Minibinder variants against a Streptomyces NUDIX protein

The target is a NUDIX domain-containing protein from Streptomyces.

Target sequence: MSASVFFTDEHDRPVQLHSVYSPEHPWQWPGGTAETGERPWETAVRETAEETGLVVPGPPRLLAAVFGLPGPGFPSSTVTFVFDGGRLTGEQFASIVLAPEEHDELRALPLEQWRALMPVGDFDRLTAVMEARRSGMAAYVGAWDWDIGPDGPVTHAGEAAQ

Starting minibinder, the first reference: SKLTKILEFIIKRLEAVIKFVEKLEKAKTKEERDKAIDDFADEMKKINPKAKPENLKAYGRSNPEKKLALKDKFPFYDDYKKSLREIIKKAAQ

Co-folded model of the target and the binder:
């Protein structure tokens, strides 16, 4: 089980971190795998503090549950809980301290500018959490790009095509 | 104690990044830059034994202008480290 925190800047632009290790998922939210005995929110708060130095205030507000099949570097199915970190002030954004073993760059960009920088599944997930924040209804995301097995990428659930 | 370990880790990481950026700024040749990257990867590996050296080197090679710009944040990093040390000190009492 994994957990992440979704932030925007004060202009509702998604904040994402550039991975030093994943060409397949280059832009990420702070987050990671639960340690033994952690609940999803506890994982989200710990990983965000470790990766950004930010303290995410409660109460927990769920934006999405994201399911992923096993793939390269992920030997088992995953579920990731994505929590709302809210809007960062300019001072909070400037205060972010990245973890060099994970991330080397930080960006806040308008939603549509992210489309060209990430795989379609990653962008669909980003769109889903943005919509969940606006609607107040958590999303279920049943297809995720690290479901990429030896047979190539998995398309979004319910879309016909390949 | 778990919080204390996270804060100590953040402090050591900041110190390693500051040292790396200072070396990178002074480097005049590719050999000096590569040495700075290798030293950074070695130092970070000691701080976090689970870190992969290739990831740390990828960090070191990426976007040198943005890394050098981190110098503008060094006064903030010094204050931030002091704040974290005070939290660690209080937790030990």

All structures and binding effects here are computed rather than measured, and may be mistaken.

The first variant is Arg13Gln, in the binder's first helix, where the arginine hydrogen bonds to the backbone of target Glu50 and rests against Ala99. With this substitution, binding should weaken sharply, and no reliable bound arrangement emerges. Glutamine can donate hydrogen bonds, but probably lacks the reach and positive charge suited to this acidic surface.

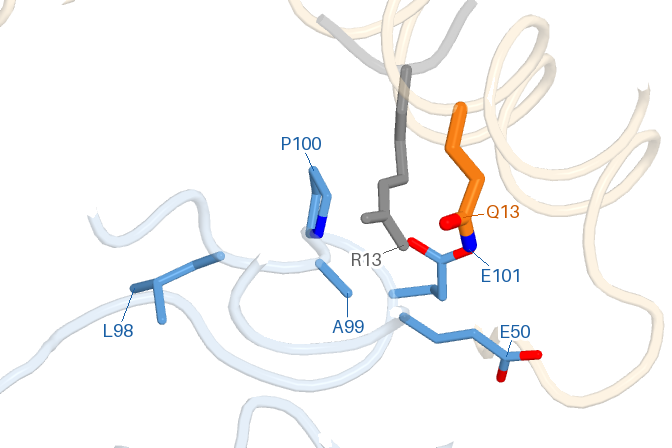
Arg13Gln overlaid on the reference pose near target Glu50, Ala99 and Glu101, with the old side chain gray, the new one orange and target residues blue. Each close-up shows one of several predicted models, with close polar atoms joined by dashes; the text follows the consensus of the predictions, so the two can differ.

Phe76Tyr adds a hydroxyl to a ring in the fourth helix that lies against target Ser95. On this prediction, binding becomes stronger, and the variant becomes the reference. The tyrosine makes no consistent contact with the target, so the contacts do not explain the gain.

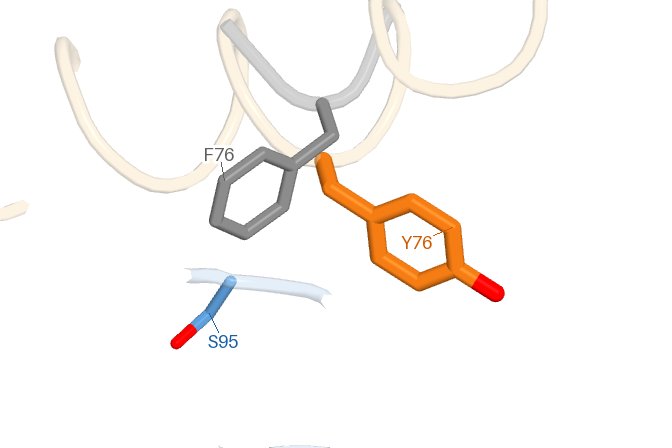
Phe76Tyr beside target Ser95.

Arg13Met replaces the arginine, which in this reference also forms a salt bridge with target Glu101. This variant falls far short of the reference in predicted binding and has no dependable placement on the target. Both neutral replacements fare badly, suggesting that the charged, hydrogen-bonding tip matters and a long flexible chain is not enough.

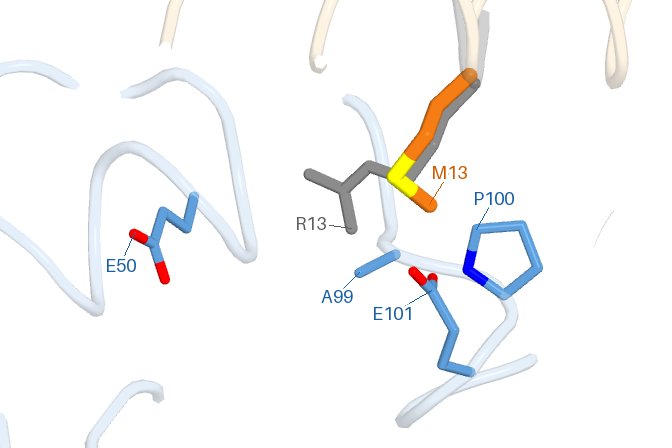
Arg13Met overlaid on the reference pose near target Glu50, Ala99 and Glu101.

Phe40Gly/Asn55Phe/Lys66Asn alters the second, third and fourth helices. Phe40 touches target Pro100, Asn55 touches Val20 and Tyr21, and Lys66 pairs with Glu105. The combination is predicted to reduce affinity. The binder shifts, Gly40 and Asn66 make no lasting contact, and Phe55 keeps only Tyr21. Lost packing and the lost salt bridge could both contribute, but their effects cannot be separated.

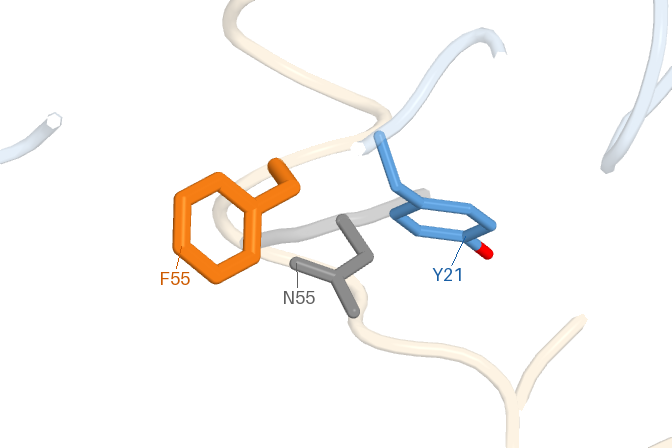
Asn55Phe beside target Tyr21, with the old binder overlaid on the new pose.

Ile10Phe enlarges a first-helix residue that only grazes target Ala49 and Glu50. Binding should be much weaker, and no convincing complex is obtained. A rigid ring may be too bulky for the space beside this target helix.

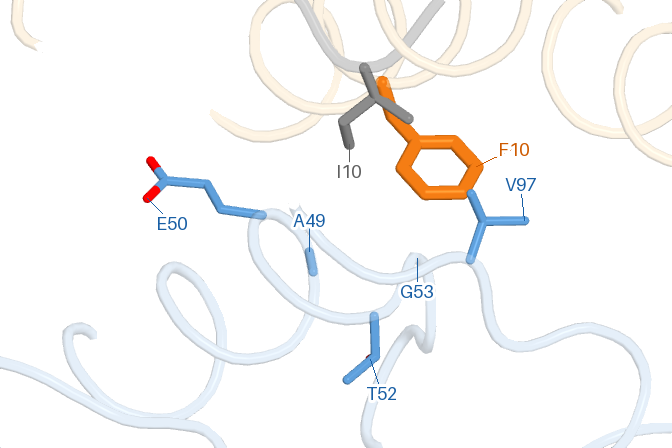
Ile10Phe near target Ala49, Glu50 and Gly53.

Tyr59Phe removes the hydroxyl from a third-helix ring that sits against target Pro100 and Asp104. The prediction is for much weaker binding. Phenylalanine keeps both neighbors, while binder Phe9 gains contact with target Glu50 and binder Lys66 loses its packing against Glu105. The hydroxyl may suit the nearby carboxylate, though the contacts hardly account for so large a drop.

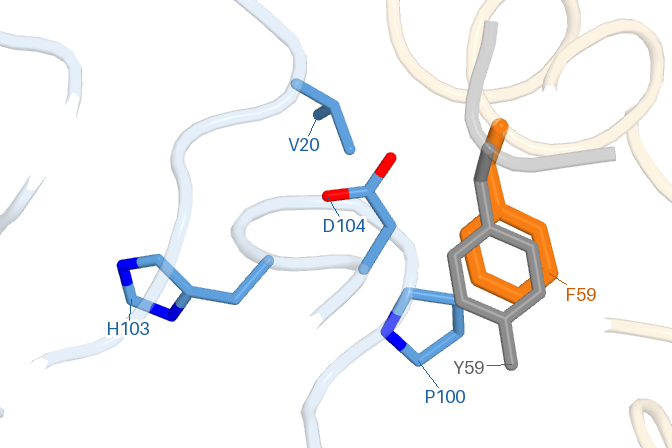
Tyr59Phe among target Val20, Pro100 and Asp104.

Lys67Tyr replaces a fourth-helix lysine that has no regular contact with the target. This variant outperforms the reference in predicted binding and takes its place. The tyrosine only brushes target Pro100, but the binder settles differently: its Phe9 and Ile10 now lie against target Glu50 and its Arg13 against Glu101, while its Lys2 gives up salt bridges with Glu35 and Glu38. The benefit probably comes from this repositioning more than from the ring's own contact.

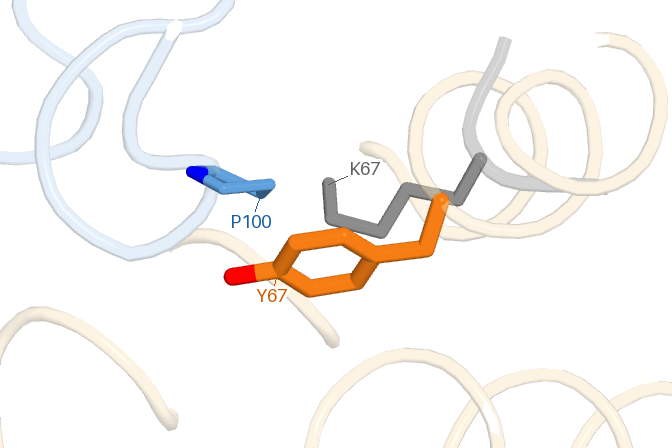
Lys67Tyr near target Pro100, with the old binder overlaid on the new pose.

Phe9Tyr adds a hydroxyl to the first-helix ring now resting on target Glu50. It is predicted to lower affinity. The ring stays on Glu50, while target Glu101 gains contact with binder Phe40 and loses a hydrogen bond from binder Asn48. The hydroxyl finds no hydrogen-bond partner on the target, and the site may not welcome a larger or more polar group.

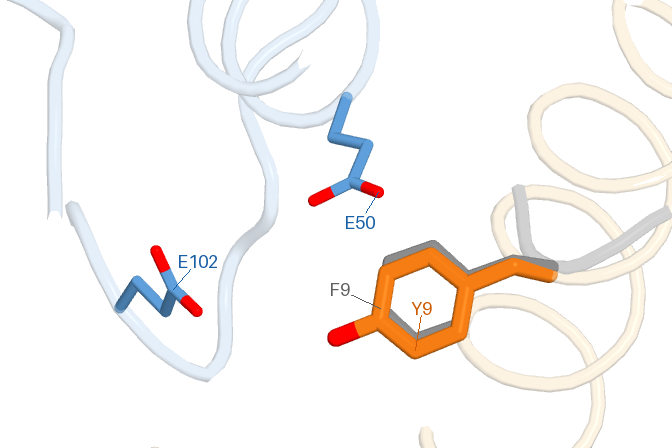
Phe9Tyr near target Glu50 and Glu102.

In Phe40Arg/Lys52Arg/Leu70Gly, Phe40 lightly touches target Glu101, the loop residue Lys52 skims Gly158, Glu159 and Ala160, and Leu70 in the fourth helix sits against Pro100. Binding should weaken greatly, and the binder finds no reliable position. Removing two hydrophobic side chains could harm both the interface and the binder's fold, but no single substitution can be blamed.

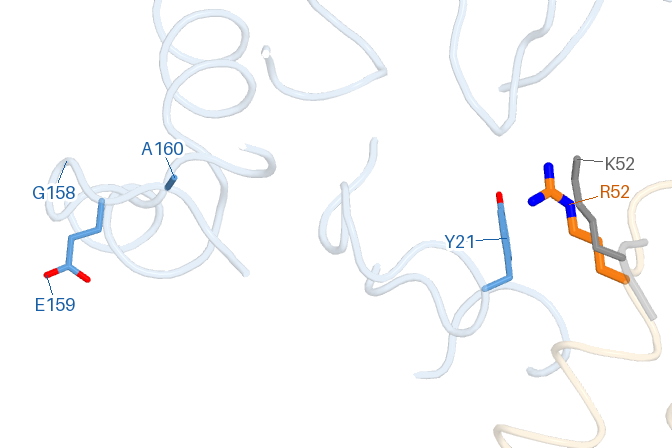
Lys52Arg near target Tyr21, Gly158, Glu159 and Ala160.

Ile6Phe changes a first-helix residue that leans on target Arg46. On this prediction, binding is far weaker. The ring lies against Ala49 and Glu50 instead, and the binder's loop loses the Asn48 hydrogen bond to target Glu102 and the Lys50 salt bridges to Glu51 and Glu102. The larger side chain seems to fit poorly where isoleucine sat, with effects that spread to the loop.

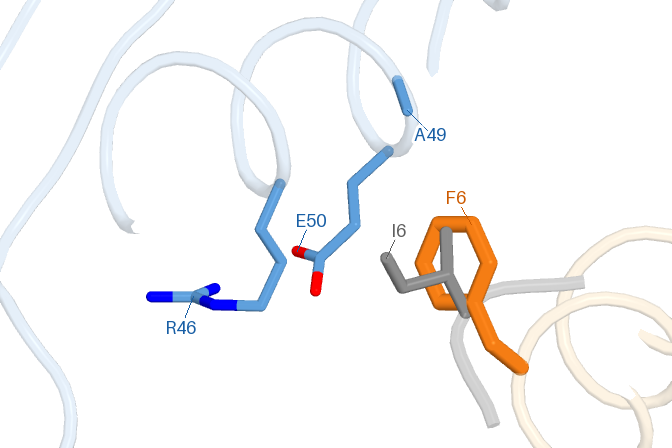
Ile6Phe beside target Arg46, Ala49 and Glu50.

Ile6Val/Ala51Val/Tyr77Phe involves Ile6 on target Arg46, the loop residue Ala51, which has no steady partner, and Tyr77 of the fourth helix on target Val97. This variant underperforms the reference in modelled binding. Val6 makes only glancing contact with Arg46, Ala49 and Glu50, Val51 reaches Glu101, and Phe77 stays on Val97. Looser packing at position 6 is a plausible cause, although it is not tested alone.

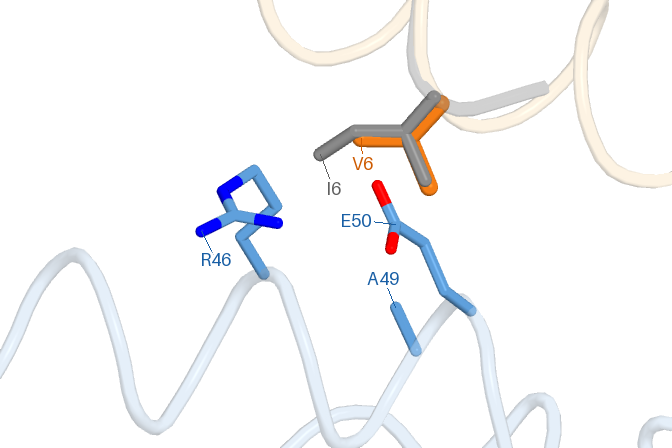
Ile6Val beside target Arg46, Ala49 and Glu50.

Ile10Val trims one carbon from a side chain that now sits against target Glu50. It is predicted to reduce affinity severely. Valine still touches Glu50, so the contacts leave the size of the loss unexplained. With phenylalanine also unfavorable, this position appears to need a close match to isoleucine's size and shape.

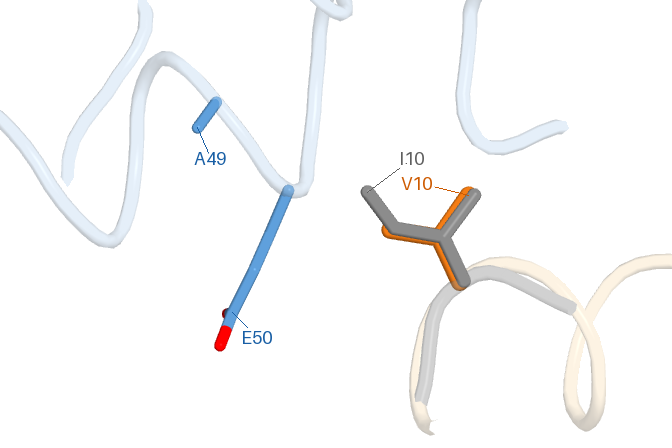
Ile10Val beside target Ala49 and Glu50.

Leu70Val shortens the residue lying on target Pro100. Binding should weaken markedly. Valine still meets the proline, but the surrounding polar contacts rearrange: binder Asn48 loses target Glu101, and binder Lys50 trades its salt bridges for a hydrogen bond to the Thr33 backbone, while binder Arg13 gains a salt bridge with Glu102. Leucine's reach may set the spacing against this target loop, and valine is also less favorable in a helix.

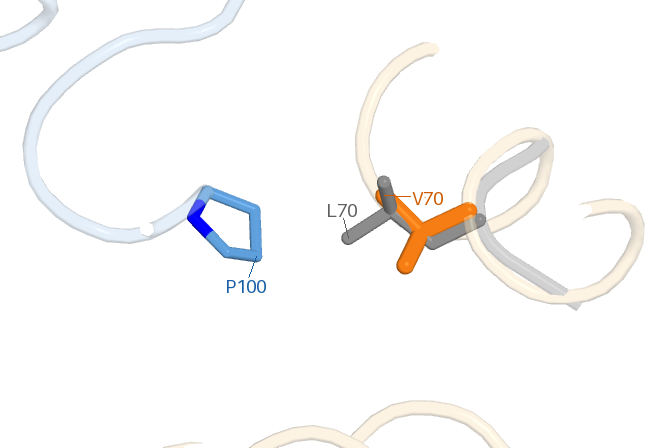
Leu70Val beside target Pro100.

Phe9Trp puts a double ring where phenylalanine contacts target Glu50. The prediction is for much weaker binding. Tryptophan keeps that contact, and no other change explains the result. Since tyrosine is unfavorable and the still larger tryptophan more so, space here is probably limited.

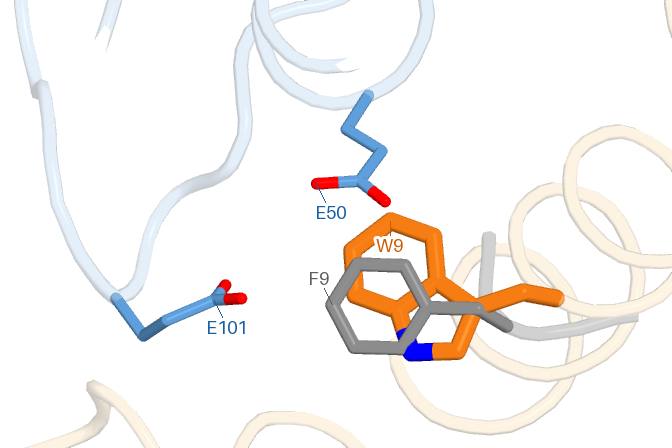
Phe9Trp near target Glu50 and Glu101.

Leu56Met changes a third-helix residue that rests against target Glu101. This variant trails the reference in predicted binding. Methionine keeps the contact, binder Tyr59 picks up target His18, and binder Lys66 switches its salt bridge from Asp104 to Glu105. The branched leucine may hold this region more firmly than flexible methionine does.

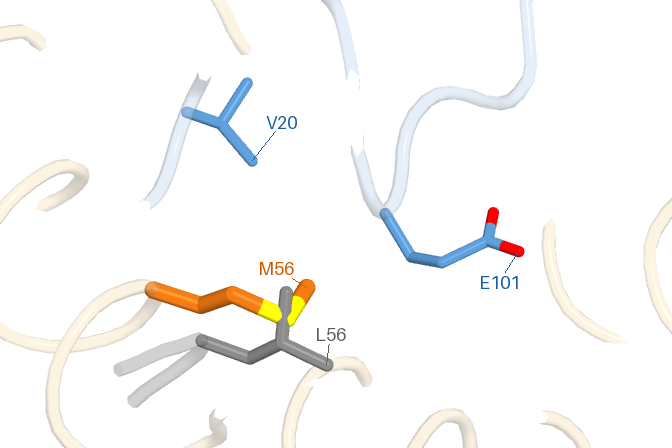
Leu56Met near target Val20 and Glu101.

Tyr59Phe is now applied to the reference containing Tyr67, where Tyr59 touches target Val20 and Asp104 and hydrogen bonds to the latter. It is predicted to reduce affinity, though less severely than before. The ring keeps its packing but cannot make the hydrogen bond, and the binder's loop loses contacts with target Glu51, Glu101 and Glu102 while gaining backbone or side-chain contacts at Thr33 and Tyr21. A loss in both backgrounds suggests that the hydroxyl is useful beside Asp104.

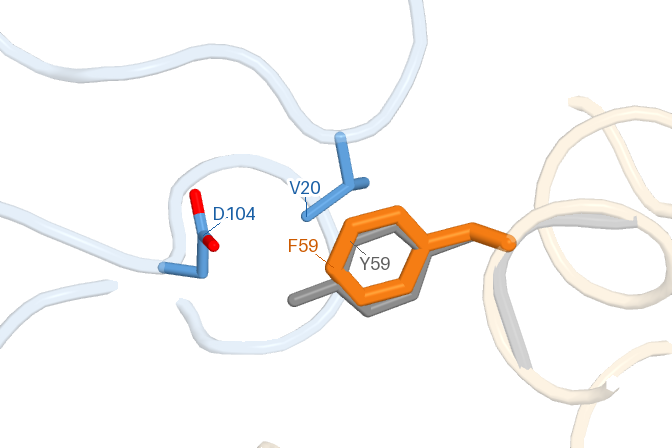
Tyr59Phe beside target Val20 and Asp104.

In Leu3Met/Asn55Arg/Tyr76Ile, Leu3 has no persistent target contact, Asn55 lies against target Tyr21 and hydrogen bonds to its backbone, and Tyr76 now touches Val97 and hydrogen bonds to the Ser95 backbone. Binding should strengthen, and all three substitutions enter the reference. Arg55 keeps the Tyr21 interactions and adds salt bridges with target Glu24 and Glu159, while Met3 stays out of the interface and Ile76 only grazes Val97. The binder also shifts, bringing its Leu14 onto target Pro100 and losing some polar contacts from its loop. A long, positive side chain between acidic residues is an appealing explanation, but the gain belongs to the combination.

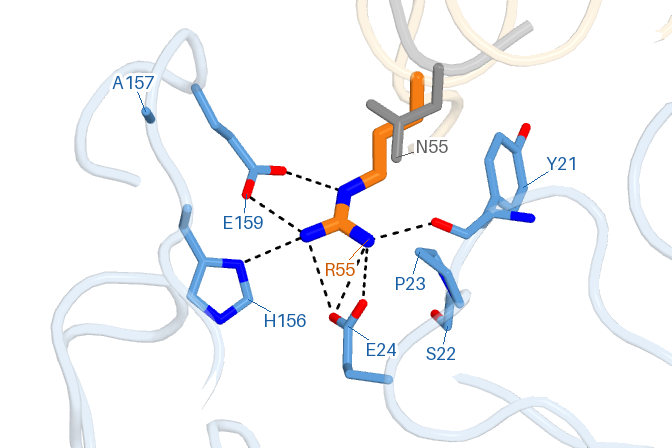
Asn55Arg among target Tyr21, Glu24 and Glu159.

Phe9Lys/Leu14Ile/Tyr80Asn replaces Phe9 on target Glu50, Leu14 of the first helix on Pro100, and Tyr80 of the fourth helix on Val97. On this prediction, binding is much weaker. Lys9 forms a salt bridge with Glu50, Ile14 moves to Val97, and Asn80 has no stable contact. As the binder shifts, its Ile10 loses packing against target Glu50 and its Val17 against Pro100. The new charge pair apparently cannot make up for the lost hydrophobic packing, though the three effects are not separated.

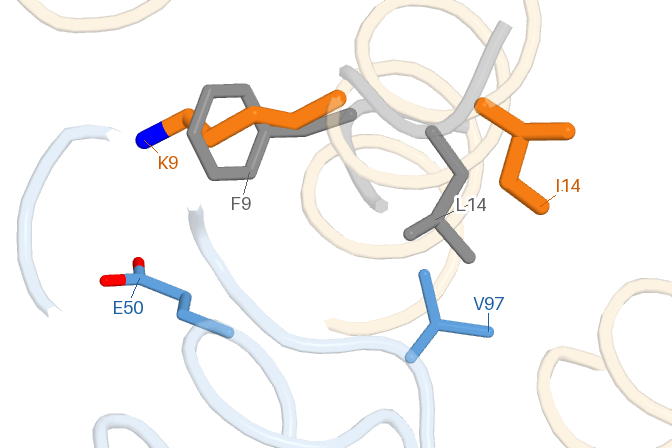
Leu14Ile and Phe9Lys near target Val97 and Glu50, with the old binder overlaid on the new pose.

The best design overall is the reference reached with Leu3Met/Asn55Arg/Tyr76Ile. It differs from the start by Leu3Met/Asn55Arg/Lys67Tyr/Phe76Ile, has a confidently modelled interface, and is predicted to bind far better.

Final sequence: SKMTKILEFIIKRLEAVIKFVEKLEKAKTKEERDKAIDDFADEMKKINPKAKPERLKAYGRSNPEKYLALKDKFPIYDDYKKSLREIIKKAAQ

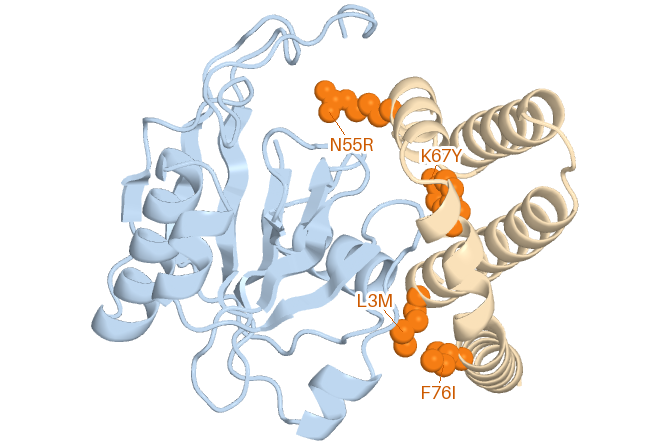
The final complex, with the target pale blue, the binder pale orange and side chains that differ from the start as orange spheres.

For this target, the predictions favor closely fitted hydrophobic side chains together with well-placed positive charges. Along the target helix bearing Arg46 and Glu50, the binder does best with Ile6, Phe9 and Ile10. Target Pro100 is covered by binder Leu14, Val17 and Leu70, and Val97 by binder Tyr77 and Tyr80. Binder Phe40, Met44 and Leu56 surround target Glu101. Among these, single substitutions support the choices at positions 6, 9, 10, 56 and 70.

On the polar side, the predictions favor arginine at binder position 13, reaching the target's Glu50 backbone and Glu101, and tyrosine at 59, with its hydroxyl on Asp104, which binder Lys66 also pairs with. Arginine at 55 suits target Tyr21, Glu24 and Glu159, although it is tested only in combination. Tyrosine at 67 is favored despite little direct contact. The changes to avoid are a neutral residue at 13, larger rings at 6, 9 or 10, shorter side chains at 10 or 70, methionine at 56, and removal of the hydroxyl at 59. Even a substitution that keeps its own target contact can carry a large predicted cost.